Designing a helical minibinder against Protein inscuteable homolog

The site on Protein inscuteable homolog poses a problem of mixed chemistry. Hydrophobic side chains lie among arginines, glutamines and exposed backbone groups, spread over several helices and their loops. A binder has to cover the nonpolar surface while supplying partners for the polar groups that it takes away from water.

Target sequence: MNDEYNLMIDLQVDGILCLADILTDGIHSQATHAEAAAVIAQITSPQLTFTQHLNSFLENMEEIVTALLKLCQEAASGEVFLLASAALANITFLDSKACEMLLQLDAIKILIAACSDKQKVDSPYSRDQVVTVLANLSVLDQCPSEIIQHNGIQILMEMLSEKSPFGNSPETAACEQVQQKAAVTLARLSRDPEVANSAIKLNCTYLSDLIHQRDIIYPLLAKCYFSPLHVN

Starting binder sequence: MKEKREEELRRLLREYDRLKEELFKEFEKLDKQFDKLVEARKEFGPGSPEFQKEAKKYQEKEEKFQKAFGRVLRVRRKLKKAKEE

Structure prediction before any mutation:
């Protein structure tokens, strides 16, 4: 086990300041930035008991969030994007101020654009992080309009059709998690009538796959949706 | 034989409708719990016991929603397969 890694975890305030310095200093490689992002994702995980580190993180939150989003935007590989976006997903679950800051930094635009880059968003694990951040940002009143402006409804509808060629693999479970989070996110956003109308229009005119149409609008039209096998 | 296949299709369609209603109900519970989580975060802060309590409840409801979602997907696959025959 790496003794330097364990020392960083054991350091309270000094460890968090070091992580923030590493993330913001351009002298370090993307791989080093990604390792710092991984540690931040561990510290901010709601499933872990690192609550004493959380206060130190919150004191440095603005610097860390800015650097993580820049790392997502500039990621040269899927692993770099995955680790940076995983940290953002945990942070947006924990902190309303982080959500507001990310909206101001154009995070919705950056993350949606990243979904079109197969070198950045290259797995269901990365798509899971993107949809998680979008779901957490959806509490903000401005989020529906930003999502629509940057074609995010189309991206969410594509995630509803997330498929794996392998049956019961961990990758299959990750794909189903992407699908269900996309459904939750679309349902929350559809409280805004413009989002609901956009999703309906895309289902009718843009997506021709009957399975995608039913899966995409399921949370929006569950009561009224016509099943192809309902006809006798 | 044909009569039994058609009865199985109708049974699967009723199951599909029931599971969709269950999924929608689980979504409403999850969404209401999300609102409570967000309010606890605002009022007590992210490191507070109050937020951690609501976060745990949210994770439990998310698991229930995930299971309900999976059940819908599996019946949908059965229906799609039966339709192709």
């Amino acid at each position: 086990m790496n003794d330097e890694y364990n020392l960083m975890i054991d350091l309270q305030v000094d460890g968090i300041l070091c992580l923030a310095d590493i993330l913001t200093d351009g002298i370090h490689s993307q791989a080093t930035h990604a390792e710092a992002a991984a540690v931040i994702a561990q510290i901010t995980s709601p499933q872990l008991t690192f609550t004493q580190h959380l206060n130190s993180f919150l004191e440095n939150m603005e610097e860390i969030v800015t650097a993580l989003l820049k790392l997502c935007q500039e990621a040269a590989s899927g692993e770099v994007f995955l680790l940076a976006s995983a940290a953002l997903a945990n942070i947006t679950f924990l902190d309303s101020k982080a959500c507001e800051m990310l909206l101001q930094l154009d995070a919705i635009k950056i993350l949606i654009a990243a979904c079109s880059d197969k070198q950045k968003v290259d797995s269901p694990y990365s798509r899971d992080q993107v949809v998680t951040v979008l779901a957490n940002l959806s509490v903000l009143d401005q989020c529906p309009s930003e999502i629509i402006q940057h074609n995010g409804i189309q991206i969410l509808m594509e995630m509803l059709s997330e498929k794996s060629p392998f049956g019961n693999s961990p990758e299959t479970a990750a794909c189903e998690q992407v699908q269900q989070k996309a459904a939750v996110t679309l349902a929350r956003l559809s409280r805004d009538p413009e989002v609901a109308n956009s999703a309906i229009k895309l289902n009718c005119t843009y997506l021709s796959d009957l399975i995608h149409q039913r899966d995409i609008i399921y949370p929006l039209l569950a009561k009224c949706y016509f099943s192809p096998l309902h006809v006798n | 034989m044909k009569e039994k296949r058609e009865e199985e299709l109708r049974r699967l369609l009723r199951e599909y409708d029931r599971l969709k209603e269950e999924l929608f109900k689980e979504f409403e519970k999850l969404d209401k719990q999300f609102d409570k989580l967000v309010e606890a975060r605002k009022e007590f802060g992210p490191g507070s016991p109050e937020f951690q309590k609501e976060a745990k409840k949210y994770q439990e409801k998310e698991e229930k929603f995930q299971k309900a979602f999976g059940r819908v997907l599996r019946v949908r696959r059965k229906l799609k397969k039966a339709k192709e025959e």

All structures and outcomes described here are model predictions, and none has been checked by experiment.

The binder has 85 residues and presents two helices joined by a loop. From the first helix, F27 lies against target V184 and A187, D31 forms a salt bridge with target R191, and R41 reaches target residues 92 to 96. From the second, Y58 meets target F93 and R188, while F65 and F69 sit around target Q180. Each variant is built on and compared with the reference, the best design up to that point, which is initially the starting binder.

The variant with A55P and Q59F is a better predicted binder than the start. Binder A55 touches target F93, and proline keeps that contact while also reaching target P46. Binder Q59 only grazes target P46 and Q47, whereas phenylalanine settles against target P46 and F93. Binder E62 also gains a hydrogen bond to target Q180. Fuller nonpolar coverage of the two target rings is a plausible cause, although the credit cannot be divided between the substitutions. Both are carried into the new reference.

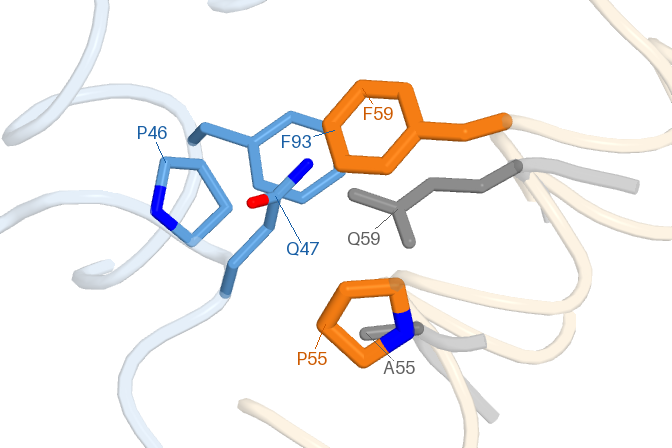
Binder substitutions Q59F and A55P beside target P46, Q47 and F93, with old side chains in gray, new ones in orange and target residues in blue. Each close-up shows one of several predicted models, with close polar atoms joined by dashes; a bond that most other predictions lack is treated as absent in the text.

Combining F24Y, P55A, Q66N and R76G leaves computed binding essentially unchanged. Binder Y24 stays against target L220 and K223 but leaves P219, A55 gives up target P46, and N66 preserves the hydrogen bond to target Q180. Glycine at binder position 76 removes a salt bridge to target E162 and a hydrogen bond to the backbone of target H212. These lost contacts appear dispensable, unless new ones, such as binder F51 against target F93, compensate. The reference stays as it is.

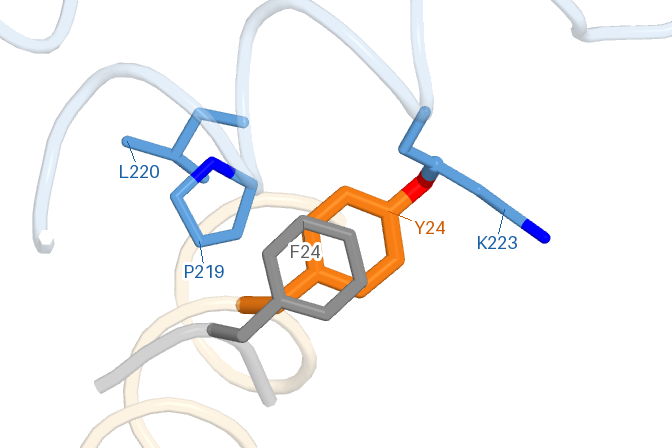
Binder substitution F24Y with target P219, L220 and K223.

Y16E with Y58I is computed to be strongly unfavorable. Binder Y16 rests against target D215, so glutamate here brings two negative charges together. Isoleucine at binder position 58 still touches target F93 but has no hydroxyl to continue the hydrogen bond with target R188. That arginine finds new partners in binder D31 and D35, while binder R41 loses its bond to the backbone of target T92. Charge repulsion and the loss of the tyrosine at 58 could each contribute.

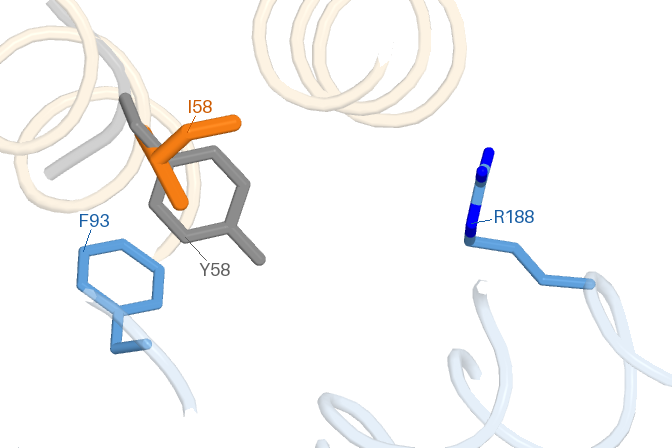
Binder substitution Y58I with target F93 and R188.

With K20N, F27M, K42Q and F59W, computed binding goes down. Binder N20 loses the contact that lysine makes with target D215, and position 42 remains marginal to target S96. Binder F27 spans target V184, A187, L220 and C224, but methionine retains only A187 and L220. Binder W59 touches target P46 and Q47 and no longer lies against F93. Thinner coverage of both hydrophobic patches probably matters, though no single substitution can be blamed.

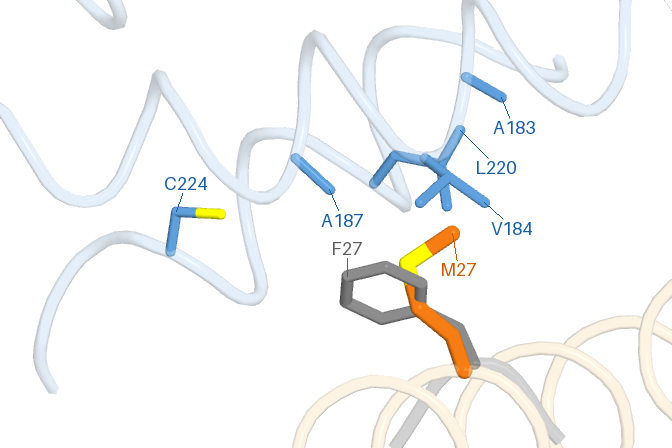
Binder substitution F27M with target A183, V184, A187, L220 and C224.

The pair F59Y and L73H is predicted to weaken binding. Binder Y59 keeps the phenylalanine's contacts with target P46 and F93 and adds Q47, so its contacts offer no clear explanation. Binder L73 lies against target E176, whereas histidine merely brushes target Q179. Hydrogen bonds from binder E62 and Q66 to target Q180 disappear, as does the one from binder R76 to the backbone of target H212. The second helix may be seated less well.

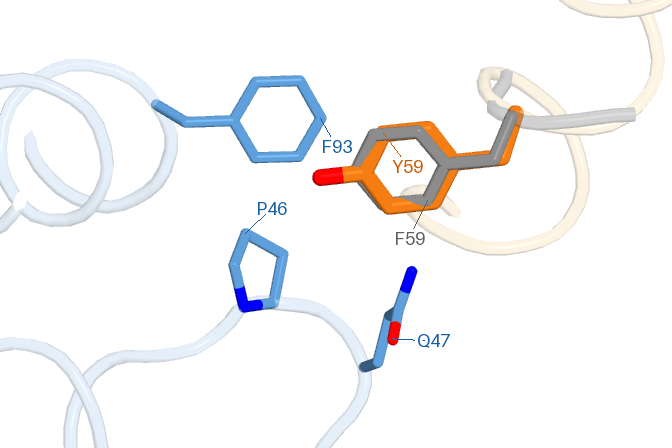
Binder substitution F59Y with target P46, Q47 and F93.

R41V and E62D together make a much poorer predicted binder. Binder R41 hydrogen-bonds to the backbone of target T92 and F93 and to target S96, and lies along target L94, D95 and S96. Arginine suits this stretch because its long chain can cover surface while its tip donates hydrogen bonds to backbone carbonyls. Valine retains only the contact with L94. The shorter binder D62 loses the bond to target Q180, and the whole binder shifts, suggesting that it has lost an anchor.

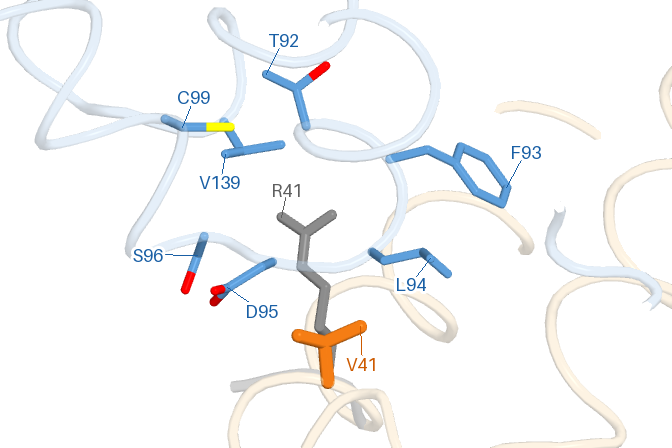
Binder substitution R41V with target T92, F93, L94, D95, S96, C99 and V139.

For K20Y with F69T, the predicted effect is negative. Binder residue 20 moves from target D215 to P219, and the tyrosine hydrogen-bonds to the backbone of target P219 and L220. Binder F69 covers target Q179, Q180, A183 and I216, while threonine makes only faint contact with I216. The new hydrogen bonds may be too little to repay the surface left uncovered by removing the ring.

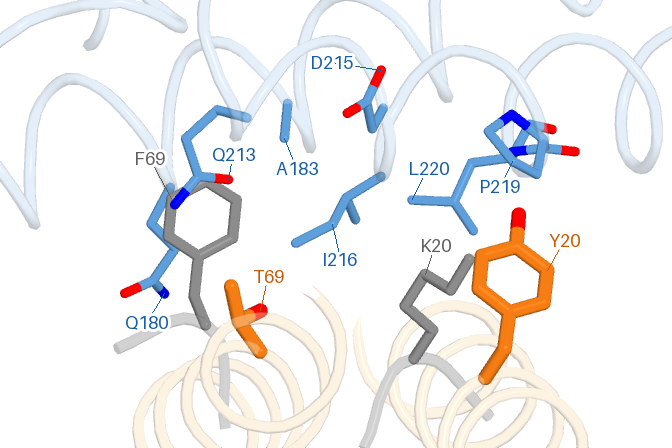
Binder substitutions F69T and K20Y with target Q180, A183, Q213, D215, I216, P219 and L220.

L37F plus F69L sends computed binding sharply down. Binder residue 37 touches target F93 as either leucine or phenylalanine, so the larger ring gains no new partner, and binder F51 loses target L94. Leucine at binder position 69 keeps only target Q180. As with threonine, a smaller side chain seems unable to fill the space of F69. Crowding at position 37 could add to the penalty, but the contacts do not establish it.

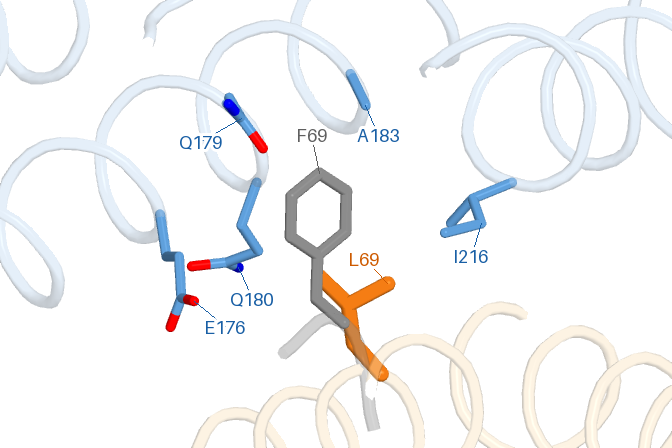
Binder substitution F69L with target E176, Q179, Q180, A183 and I216.

The variant carrying K42Y and Q66E is predicted to bind about as well as the reference. Binder residue 42 only skims target S96 in either form. Binder E66 keeps the hydrogen bond and contact that glutamine makes with target Q180 and adds a hydrogen bond to target Q177. Such exposed bonds compete with water, which may explain the lack of benefit. Neither substitution is kept.

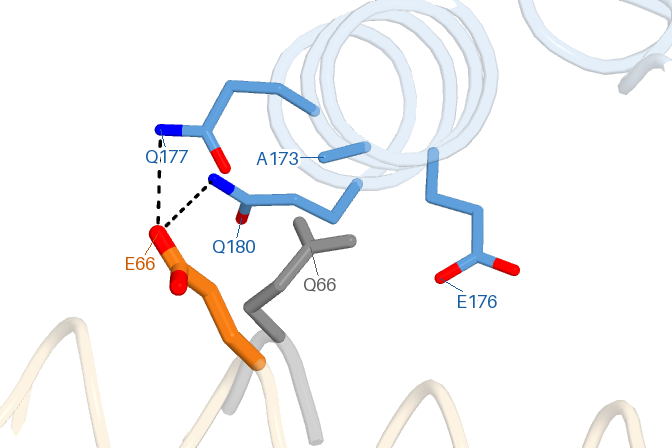
Binder substitution Q66E with target A173, E176, Q177 and Q180.

R41L with P55Y is predicted to weaken binding greatly. Like valine, leucine at binder position 41 touches target L94 and forms none of the arginine's hydrogen bonds. Binder Y55 adds target F50 to its contacts with target P46 and F93, but binder F59 loses both of the latter, as though displaced by its bulkier neighbor. Added hydrophobic contact at one position can come at the expense of another.

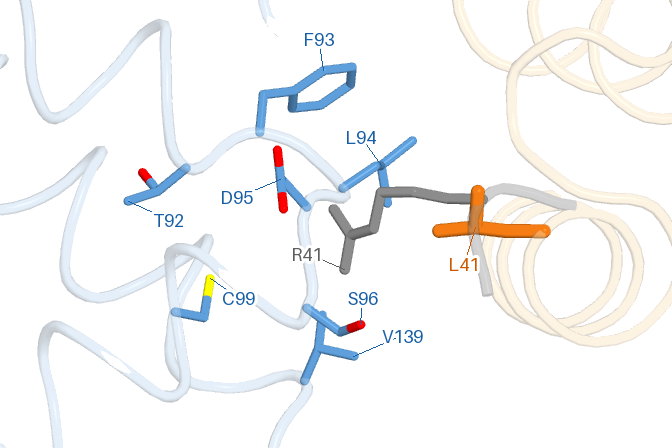
Binder substitution R41L with target T92, F93, L94, D95, S96, C99 and V139.

The predicted effect of R5Q and F24D is neutral. Binder position 5 has no lasting contact with the target either way. Binder F24 lies against target P219, L220 and K223, and aspartate leaves only a glancing contact with L220. Together with the earlier F24Y variant, this suggests that position 24 is a tolerant edge of the interface, despite its apparently useful ring. The reference is unchanged.

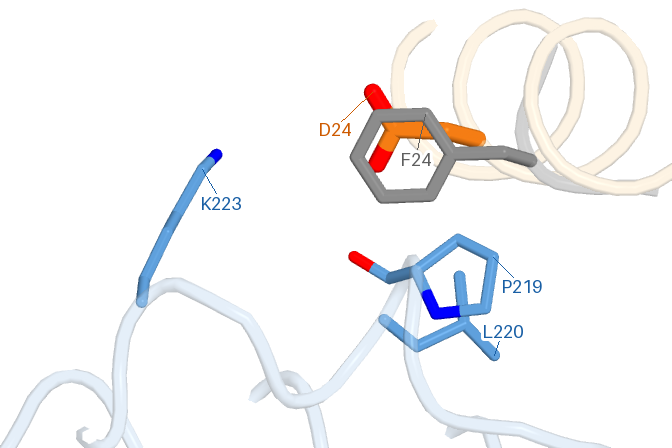
Binder substitution F24D with target P219, L220 and K223.

The combination of E3P, D35H, F65Y and Q66N is computed to be favorable. Binder position 3 stays clear of the target, and H35 only brushes target V139, R188 and R191. Binder Y65 keeps the ring's contacts with target Q180 and V184 and adds a hydrogen bond to the Q180 backbone. Binder N66 still hydrogen-bonds to target Q180, although binder E62 no longer does. The tyrosine hydroxyl is an attractive explanation because it adds a polar partner without giving up packing, but it is not tested alone. All four substitutions enter the reference.

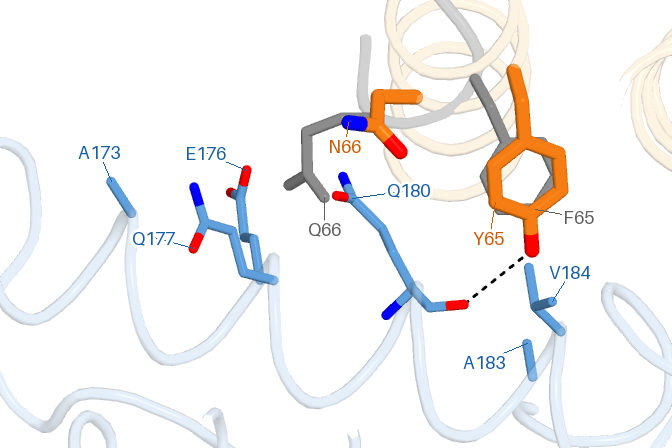
Binder substitutions F65Y and Q66N with target A173, E176, Q177, Q180, A183 and V184.

Introducing F34V and R41Y gives a far poorer predicted binder. In the reference, binder F34 lies across target F93, V139 and R188, and binder R41 holds the stretch from target T92 to S96. The variant has no reliably modelled placement on the target, so its new contacts cannot be read. Changing both of these side chains may leave the first helix without a secure seat.

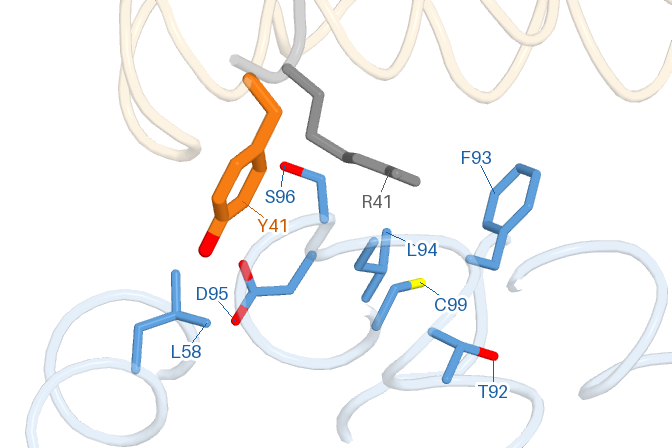
Binder substitution R41Y with target L58, T92, F93, L94, D95, S96 and C99.

L23K, R41Y, G47A and R76S have a large negative predicted effect. The binder docks in a different arrangement, with Y41 against target P219, far along the site from the arginine's partners. Binder residue 23 moves from the fringe of target I216 to a hydrogen bond with the target F93 backbone, residue 76 moves from target H212 to K97, and residue 47 loses its light contact with target N55 and L58. These contacts reflect the rearrangement and say little about individual side chains, though losing R41 again accompanies a disturbed complex.

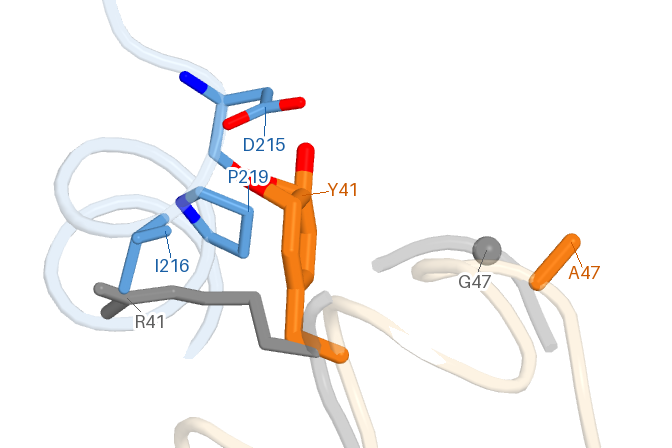
Binder substitutions R41Y and G47A, with the old binder overlaid on the new pose, and target D215, I216 and P219.

Computed binding falls steeply with L37I, R41Q, P46W and F69T. Binder I37 still meets target F93. Binder Q41 hydrogen-bonds to the backbone of target F93, L94 and S96, but loses the bond to T92 and lacks the arginine's charge. In the binder's loop, W46 extends the proline's contact with target L58 to T44, L54, F57 and L94. Binder T69 touches target I216 and abandons Q179, Q180 and A183. The broad tryptophan contact does not rescue the variant, and since Q41 keeps much of the polar network, the loss of F69 may bear part of the cost.

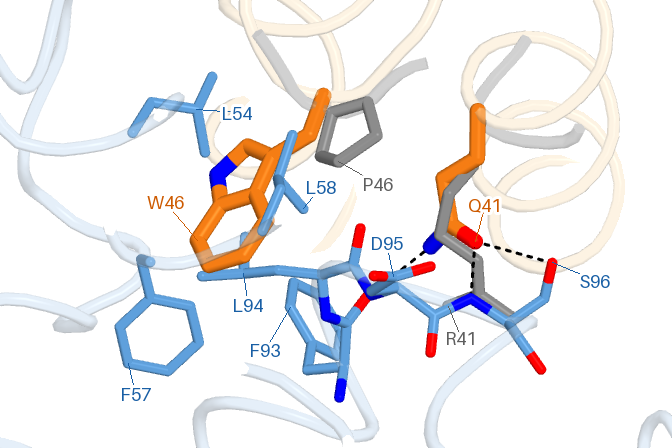
Binder substitutions R41Q and P46W with target L54, F57, L58, F93, L94, D95 and S96.

The best design overall carries E3P, D35H, A55P, Q59F, F65Y and Q66N. It is a better predicted binder than the start, and its interface is modelled with confidence.

Final binder sequence: MKPKREEELRRLLREYDRLKEELFKEFEKLDKQFHKLVEARKEFGPGSPEFQKEPKKYFEKEEKYNKAFGRVLRVRRKLKKAKEE

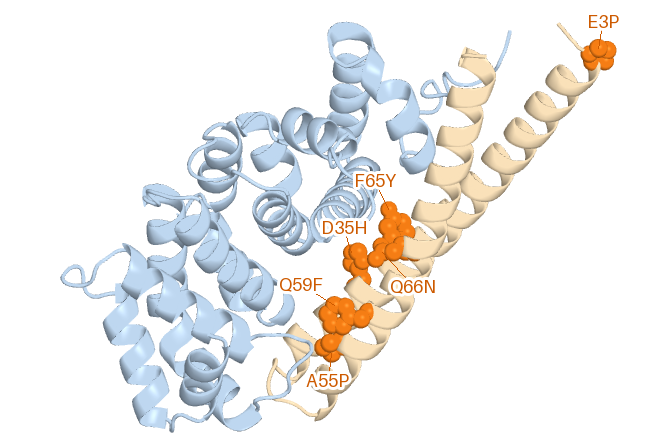
The whole final complex, with the target in pale blue, the binder in pale orange and side chains that differ from the start as orange spheres.

The predictions favor a binder that holds both the F93 region and the Q180 region of the target, with the caution that every substitution is judged in combination with others. Arginine at binder position 41 has the most consistent support, as a long hydrogen-bond donor for the backbone of target T92 and F93. Every variant that replaces it is a much poorer predicted binder. Around target F93, the favored arrangement is a close-fitting nonpolar cluster of binder F34, L37, P55, Y58 and F59, with F59 also covering target P46.

Near target Q180, the predictions favor a full aromatic ring at binder position 69, tyrosine at 65 to combine packing with a backbone hydrogen bond, and a polar partner such as asparagine at 66. Binder F27 covers target V184, A187 and L220, and the acidic binder D31 pairs with target R188 and R191. Binder positions 24, 42 and 76 appear more forgiving. The changes to avoid, on this computed evidence, are replacing R41, shrinking the rings at binder positions 27, 34, 58 or 69, adding bulk to the cluster around target F93, and placing a negative charge beside target D215.